# A minibinder on an AraC family transcriptional regulator

The starting design is a 70-residue minibinder that lies with its third strand along a strand of the target, an AraC family transcriptional regulator from Pseudomonadota. All structures and outcomes described here are computed predictions, untested by experiment.

Target: MITPEELPLWVPGDVLTDSGSLRWKGIGQRTYRYRGLDVAIPPMDHYLIVHYLHGVTPMDRQVGGRWSRAECQPGIFSLLSLATDSHWHWTQPLEVSHVYLSGEILAKVAGDMQGRDVAHVTLHDVLHGSDPTLTLIAAEVLREVRRGGDGSPLYAEALSLQLAVHLLRNYATCQFRGKAPRRLAPAQRRRLDDYIEANLEGALTIEGMATVLGVGVWTLNRLLRSTFGCSAHGLVTARRVERARALMTNPSLSLKQVAAAAGFSDQAHMTRTFRLHLGTTPGRLRDGGDHRMVQGTVPSVQDEAEDVS

Starting design: KKIEYIEIRYHDDDDDGGNGSVTIFIYFTDDDTTPDISDDDEEEYVEFIRNYPKNSDNVDESIARIIASV

Here is the predicted structure of the unmutated complex.
């Protein structure tokens, strides 16, 4: 990777301001004047914010194998993430302020905001952005360089934190690594769902559910709690209620027949279960009674995960 | 490692000057072809938190790019 100080070896231009003599930590600034150029920049060890000061040009940029094009003009910004190679092509003279942020400062601020260590921070691929807050902070960085820093880096440090927070809130993706309680995979959910649907009327057992998944009953209950926040009994009850509701759309079926076909012991059992889970009775629901007071509703196995394999 | 599944959560602040967020969890299995039938209590994951200005376009495209980068 290259440093910000090495950038002129790759992107030749006139340096108009430079924070280097101010000995700031975690943040740096340079103002460049460029002619039209076609340049490839190796990965840099800093994040780059480009604030456009003078000139108007079509800008073509390649990042991650993808080209984009925008008209760049005074008052807009571009972002380039740390460790990202890029290719830039433009045809008209420019003057730009570069603000550089170290990986360390963004990682620290991201970690403090999230209360845990961050694995990586990526700035979004923004070629042409408009953000008065971001450009105001960039302008204050440049103004501090022009003032000569007042003998203390404290204001630069404050600006770096403000900039880091603003970028992290709006233009960043934070990556974390971790371990979590195991959840049911989509294939396990499908097998469990098929078993429940096939056996709902009668011979459904917790041991049978565990056997279908190839796990013990303790592991089953843990997987159900981590996946749905409910017990095996709670899941079966929710499915019986769901099937009973579907059967009640058939006017040929009595509520006694509905209870039997959904796996309730009797109609009274179904009514108690509906009252607990939906806050209403099967009879009221069939007659079109509208009831919204539901406590303890249990999610369906089918609705909780997205499978990409 | 092979991707086992992905979970996506959208977090919007309803305030005017607020920002949007999406969280992407990617869970892995150690097997490339064999189902994992003897699980321990934990699984490894990577989590991405993407923050963006309110009313940003291209959020779905950026999610697709994050998933492809894994």
């Amino acid at each position: 990777m290259i440093t910000p100080e090495e950038l002129p070896l790759w992107v030749p231009g006139d340096v108009l301001t430079d924070s280097g003599s101010l000995r700031w930590k975690g943040i740096g600034q340079r103002t460049y004047r460029y002619r039209g150029l076609d340049v490839a920049i190796p990965p840099m060890d800093h994040y780059l914010i480009v604030h456009y000061l003078h000139g108007v040009t079509p800008m073509d940029r390649q990042v991650g194998g993808r080209w984009s094009r925008a008209e760049c003009q005074p008052g807009i910004f571009s972002l380039l993430s740390l460790a990202t190679d890029s290719h830039w092509h433009w045809t008209q003279p420019l003057e730009v302020s570069h603000v550089y942020l170290s990986g360390e400062i963004l990682a620290k601020v991201a970690g403090d905001m999230q209360g845990r260590d961050v694995a990586h921070v990526t700035l979004h691929d923004v070629l042409h952005g408009s953000d008065p807050t971001l450009t105001l902070i960039a302008a204050e960085v440049l103004r501090e360089v022009r003032r000569g820093g007042d003998g203390s880096p404290l204001y630069a440090e404050a600006l770096s934190l403000q900039l880091a927070v603003h970028l992290l809130r709006n233009y960043a993706t934070c990556q974390f690594r971790g371990k979590a309680p195991r959840r049911l995979a989509p294939a396990q959910r499908r097998r469990l769902d098929d078993y429940i649907e096939a056996n709902l009327e009668g011979a459904l057992t917790i041991e049978g559910m565990a056997t279908v998944l190839g796990v013990g009953v303790w592991t089953l209950n843990r997987l159900l709690r981590s996946t749905f926040g409910c017990s095996a009994h709670g899941l079966v009850t929710a499915r019986r209620v769901e099937r009973a509701r579907a059967l009640m759309t058939n006017p040929s079926l009595s509520l006694k027949q509905v209870a039997a076909a959904a796996g309730f012991s009797d109609q009274a059992h179904m009514t108690r279960t509906f009252r607990l889970h939906l806050g209403t009775t099967p009879g009221r629901l069939r007659d079109g009674g509208d009831h919204r007071m539901v406590q303890g509703t249990v999610p369906s196995v089918q609705d909780e995960a997205e499978d990409v394999s | 490692k092979k991707i086992e599944y992905i979970e996506i959560r959208y977090h919007d602040d309803d305030d005017d000057g607020g920002n949007g967020s999406v969280t992407i969890f990617i869970y892995f299995t150690d097997d490339d072809t064999t189902p994992d039938i003897s699980d321990d209590d934990e699984e490894e994951y990577v989590e991405f938190i993407r923050n963006y200005p309110k009313n940003s376009d291209n959020v779905d495209e950026s999610i697709a790019r994050i998933i492809a980068s894994v």

Binder residues Glu43, Tyr45, Glu47, Ile49 and Asn51 form backbone hydrogen bonds with target residues Ala180, Gly178, Phe176, Cys174 and Ala172, respectively. The binder's first strand meets the target's Arg182, Arg183 and C-terminal tail, while its helix passes the target's Arg66. Each variant is built on, and compared with, the best design so far, called the template.

## The first strand and flanking loops

The edit p.Ile3Tyr replaces a first-strand residue with no steady target contact. Its predicted effect on binding is unfavorable. Tyr3 finds no lasting partner either, although binder Tyr5 gains contact with target Arg183, and binder Asp41 with Arg182. These contacts do not explain the loss.

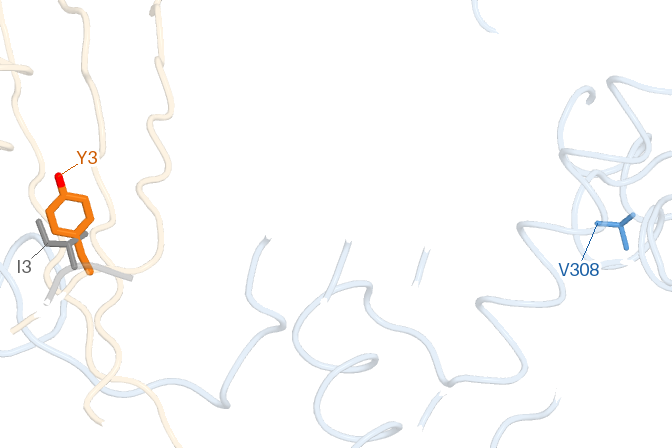
The p.Ile3Tyr site near target Val308, with the old side chain gray, the new one orange and target residues blue. These views use one predicted model apiece and draw its polar contacts as dashes; the description keeps to bonds found in a majority of the models.

In the loop after the third strand, binder Pro53 rests against target Asn170 and Tyr171. With p.Pro53Ala, the binder is predicted to bind far less tightly. The variant cannot be placed on the target with confidence. Lost ring packing or a looser loop might contribute.

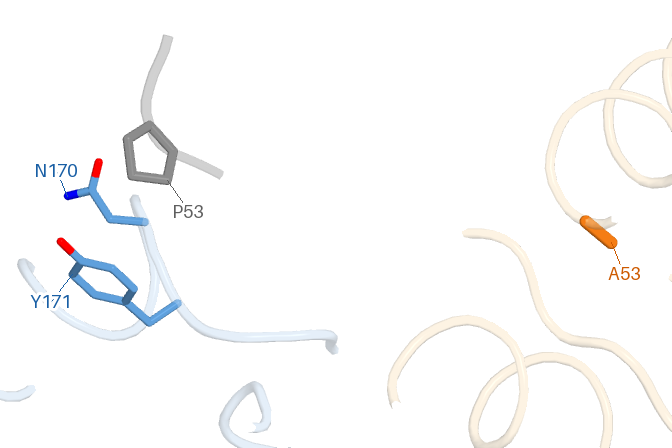
The p.Pro53Ala variant laid onto the template's pose, beside target Asn170 and Tyr171.

The edit p.Pro53Asn removes the same ring from target Asn170 and Tyr171. Relative to the template, it yields a roughly equivalent binder in the model. Asn53 only grazes Asn170, so proline's packing is not essential. Asparagine, common in turns, may support the loop's shape in a way alanine does not. The template keeps proline.

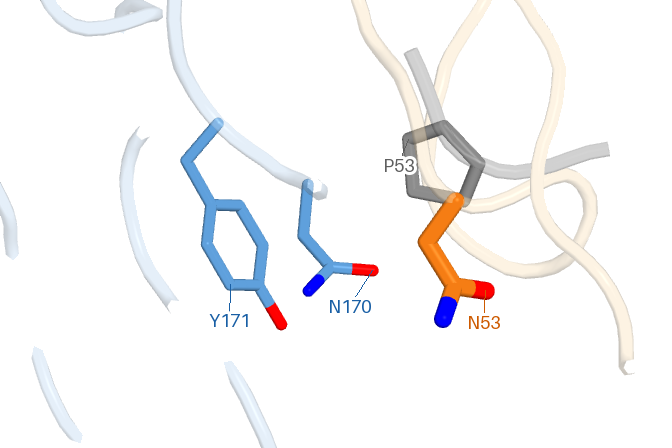
The p.Pro53Asn site with target Asn170 and Tyr171.

Binder Glu4 forms a salt bridge with target Arg182 and lies against Ala185. The p.Glu4Gln variant, modelled in complex, seems no different as a binder. Gln4 retains the Ala185 contact without the salt bridge, suggesting that the charge contributes little here. The edit is not carried forward.

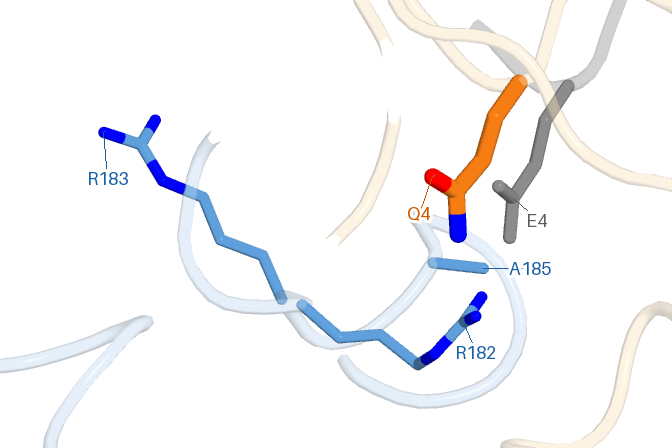
The p.Glu4Gln site with target Arg182, Arg183 and Ala185.

The edits p.Glu7Leu and p.Asp40Ala together replace a first-strand glutamate paired with target Arg183 and a loop aspartate that brushes target Arg222. They seem to diminish predicted affinity sharply, and no reliable pose emerges. Removing acids from beside arginines is a plausible cause, particularly at the Glu7 salt bridge, but neither edit is examined alone.

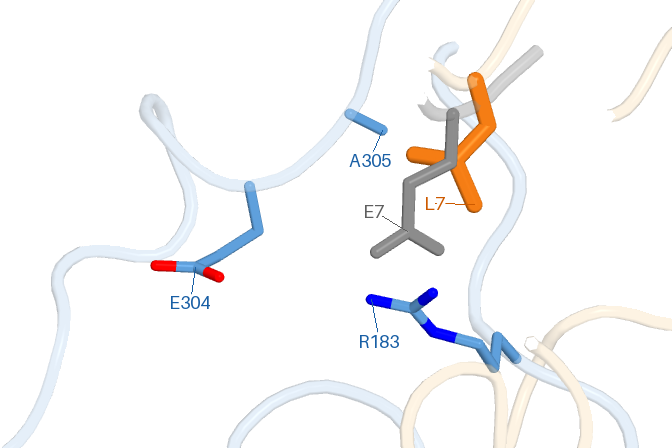
The p.Glu7Leu site, with the variant laid onto the template's pose, near target Arg183, Glu304 and Ala305.

## The paired strand and the helix

On the third strand, p.Glu44Gln changes a residue lying against target Lys179, and p.Ile49Phe changes one that bonds to the Cys174 backbone and packs against Phe176. The computed verdict on the pair is unfavorable. Gln44 still touches Lys179. Phe49 keeps the backbone bond but trades Phe176 for target Gln114. Binder Asn51 loses its bonds to Leu168 and Ala172 and its packing on Arg169, bonding to the Arg169 backbone instead, while binder Asp30 gains a salt bridge with Arg182. The larger ring may disturb this end of the strand, though the lost charge at position 44 could also matter.

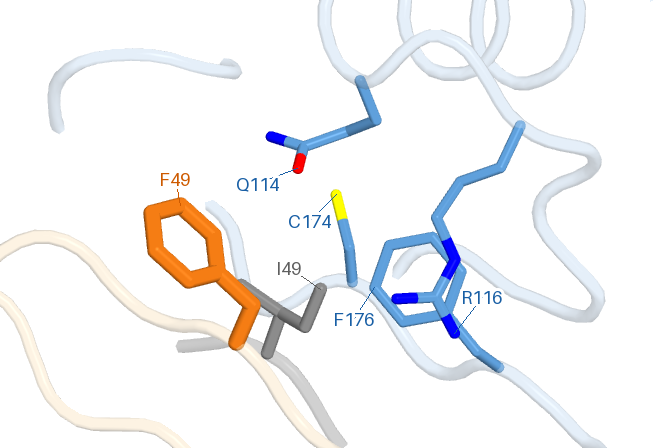
The p.Ile49Phe site with target Gln114, Arg116, Cys174 and Phe176.

The next variant combines p.Glu4Asp, shortening the side chain that meets target Arg182 and Ala185, with p.Asn51Phe, replacing the residue that contacts target Leu168, Arg169 and Ala172. With both, the binder is expected to bind less tightly. It adopts a different pose, in which Asp4 has no steady partner and Phe51 lies against target Thr173 and Gln175. Phenylalanine cannot make side-chain hydrogen bonds as asparagine does, which may release the strand's end, but the two effects cannot be separated.

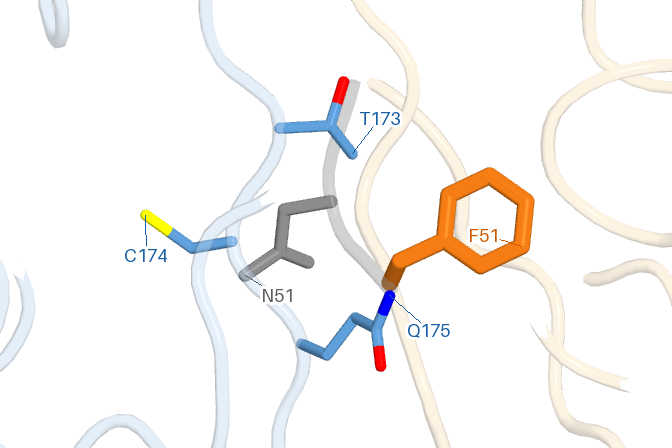
The p.Asn51Phe site, with the old binder laid onto the new pose, near target Thr173, Cys174 and Gln175.

In the binder's helix, Arg65 sits close to the similarly charged target Arg66. Relative to the template, p.Arg65Glu makes a better binder in the prediction. Glu65 has no steady target contact in this model, so relief of repulsion is the likeliest explanation. This variant becomes the template.

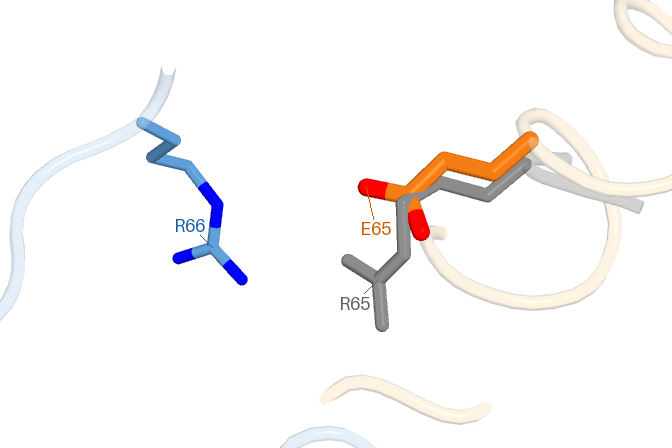
The p.Arg65Glu site with target Arg66.

## Loops and strand along target residues 169 to 183

The edit p.Ile37Gln alters a loop residue that skims target Arg222, and it comes with p.Glu44Leu, beside target Lys179. Modelled in complex, the variant is seemingly a much weaker binder. Gln37 makes no steady contact, Leu44 still lies against Lys179, and the pose shifts. Binder Tyr5 leaves target Ala185 and Pro186 for Trp218, and binder Glu7 loses Arg183. New salt bridges, from binder Asp30 to Arg182 and binder Glu43 to Arg222, evidently do not compensate. Leucine may suit the neighboring lysine less well than an acid does, although either edit could drive the shift.

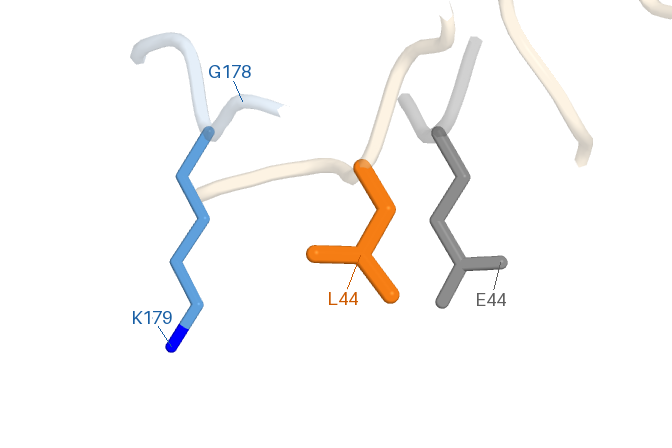
The p.Glu44Leu site with target Gly178 and Lys179.

On its own, p.Ile37Pro replaces the same isoleucine at the fringe of target Arg222. It seems to leave predicted affinity intact. Pro37 has no lasting contact, and binder Glu43 loses its hydrogen bond to the target's Arg183 backbone, so both interactions look dispensable. The template is unchanged.

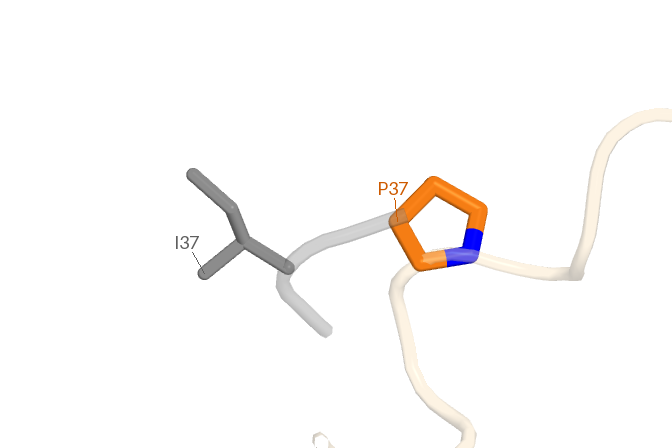
The p.Ile37Pro site, with the old binder laid onto the new pose and no target residue close enough to draw.

Two loop edits come together in p.Asn19Gln, where asparagine bonds to the target's Arg169 backbone, and p.Pro53Tyr, where proline meets target Asn170 and Tyr171. The predicted effect on binding is strongly unfavorable, and the model settles on no trustworthy pose. A longer amide may miss the backbone, or tyrosine may fit the loop poorly. The alanine variant shows that position 53 alone can cause a loss this large, without establishing that it does here.

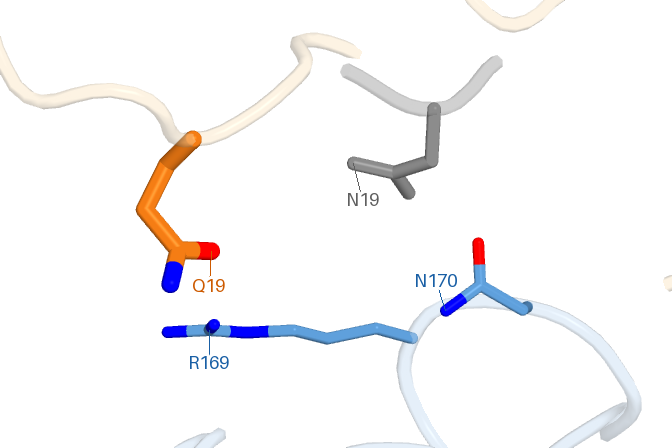
The p.Asn19Gln site, with the variant laid onto the template's pose, beside target Arg169 and Asn170.

Binder Glu43 pairs with the target's Ala180 backbone and both packs and forms a salt bridge with Arg182, while binder Glu44 lies against Lys179. With p.Glu43Ala and p.Glu44Ile, the binder is predicted to bind far less tightly. Ala43 keeps only the backbone bond, and Ile44 merely grazes target Gly178. Binder Asn19, Glu42 and Arg50 also lose contacts with Arg169, Ala180 and His124, respectively. Removing long polar side chains from beside Lys179 and Arg182 may loosen the whole strand.

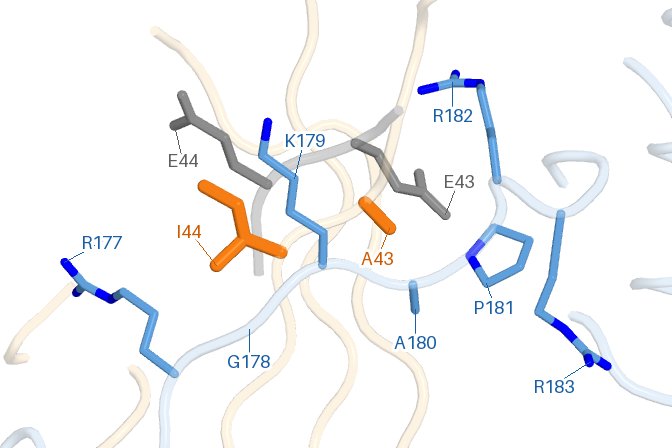
The p.Glu43Ala and p.Glu44Ile sites along target Arg177 to Arg183, including Lys179 and Arg182.

The edit p.Glu43Gln changes the same partner of target Ala180 and Arg182, alongside p.Arg50Met, where arginine packs against and hydrogen-bonds to target His124 and Thr173. Relative to the template, the pair makes a better binder in the model. Gln43 loses the salt bridge but keeps the backbone bond and, unlike alanine, the packing on Arg182. Met50 touches only Thr173, and binder Tyr27 gains a hydrogen bond to target Arg183. Length may matter more than charge at position 43, and methionine may help by removing positive charge near a basic surface. Neither edit can be credited alone, and both enter the template.

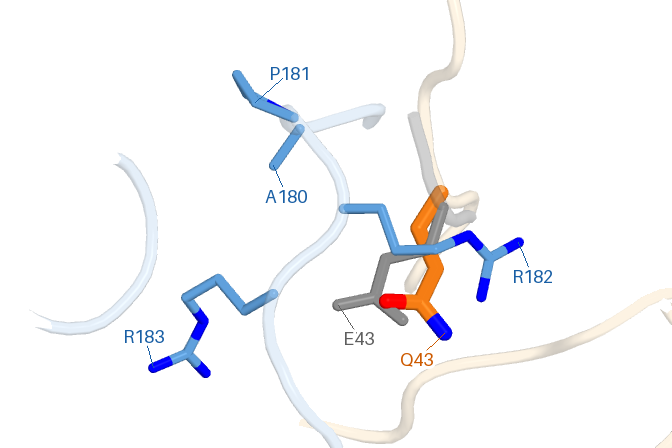
The p.Glu43Gln site with target Ala180, Pro181, Arg182 and Arg183.

## Around target Arg182 and Arg183

Binder Asp41, in the loop before the third strand, lightly touches target Pro181 and Arg182. The p.Asp41Gln variant is seemingly no different as a binder when modelled in complex. Gln41 gains a backbone bond with Arg182 and packs against target Arg222, while binder Tyr27 loses its bond to Arg183. These changes may offset each other, and the template keeps aspartate.

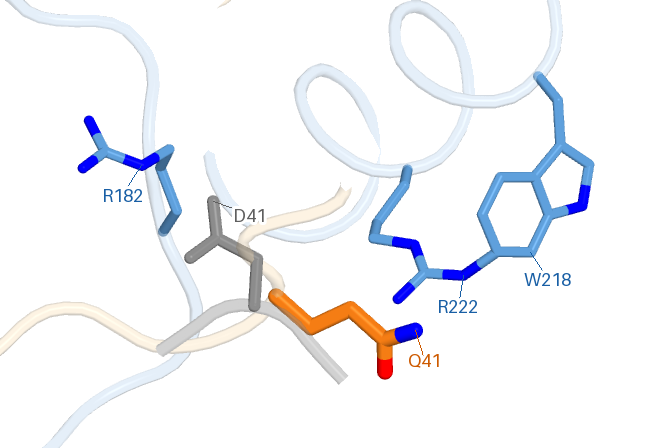
The p.Asp41Gln site with target Arg182, Trp218 and Arg222.

On the second strand, p.Tyr27Phe removes the hydroxyl from a residue hydrogen-bonded to target Arg183. It seems to leave computed affinity about where it was. Phe27 has no steady contact, and binder Glu47 gains packing on target Phe176. The Tyr27 bond probably contributes little, and the edit is not carried forward.

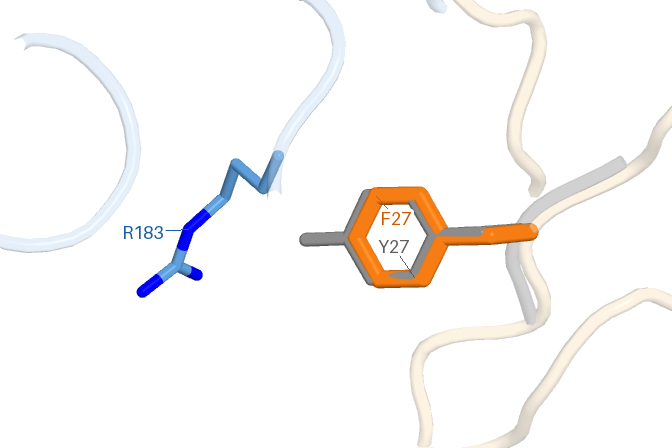
The p.Tyr27Phe site with target Arg183.

## What the target wants from a binder

The best design carries p.Glu43Gln, p.Arg50Met and p.Arg65Glu. It is predicted to bind far better than the starting design, with a confidently modelled interface in which binder Glu61 and Glu65 both form salt bridges with target Arg66.

Final design: KKIEYIEIRYHDDDDDGGNGSVTIFIYFTDDDTTPDISDDDEQEYVEFIMNYPKNSDNVDESIAEIIASV

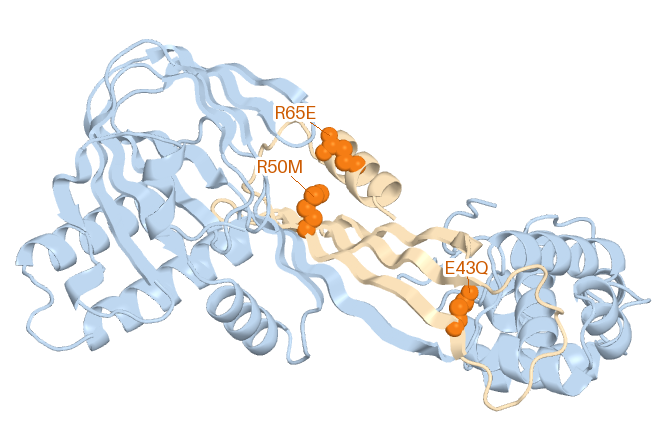
The whole final complex, with the target pale blue, the binder pale orange and side chains that differ from the start shown as orange spheres.

The predictions favor a binder whose residues 43 to 51 pair with the target backbone from Ala180 back to Ala172. Along this strand, they favor a long polar side chain at 43 against target Arg182, glutamate at 44 beside Lys179, isoleucine at 49 against Phe176, uncharged methionine at 50 over Thr173, and hydrogen-bonding asparagine at 51. Nearby, binder Glu7 facing Arg183 and Asn19 facing Arg169 appear worth keeping. These preferences come from combined edits and are therefore tentative.

Single edits support an acid at binder position 65 and proline or asparagine at 53, and show some tolerance at 4, 27, 37 and 41. The predictions argue against arginine facing target Arg66, alanine at 53 and tyrosine at 3. Less certainly, they also argue against aromatic rings at 49, 51 or 53 and against replacing the acids beside the target's lysine and arginines with hydrophobic residues.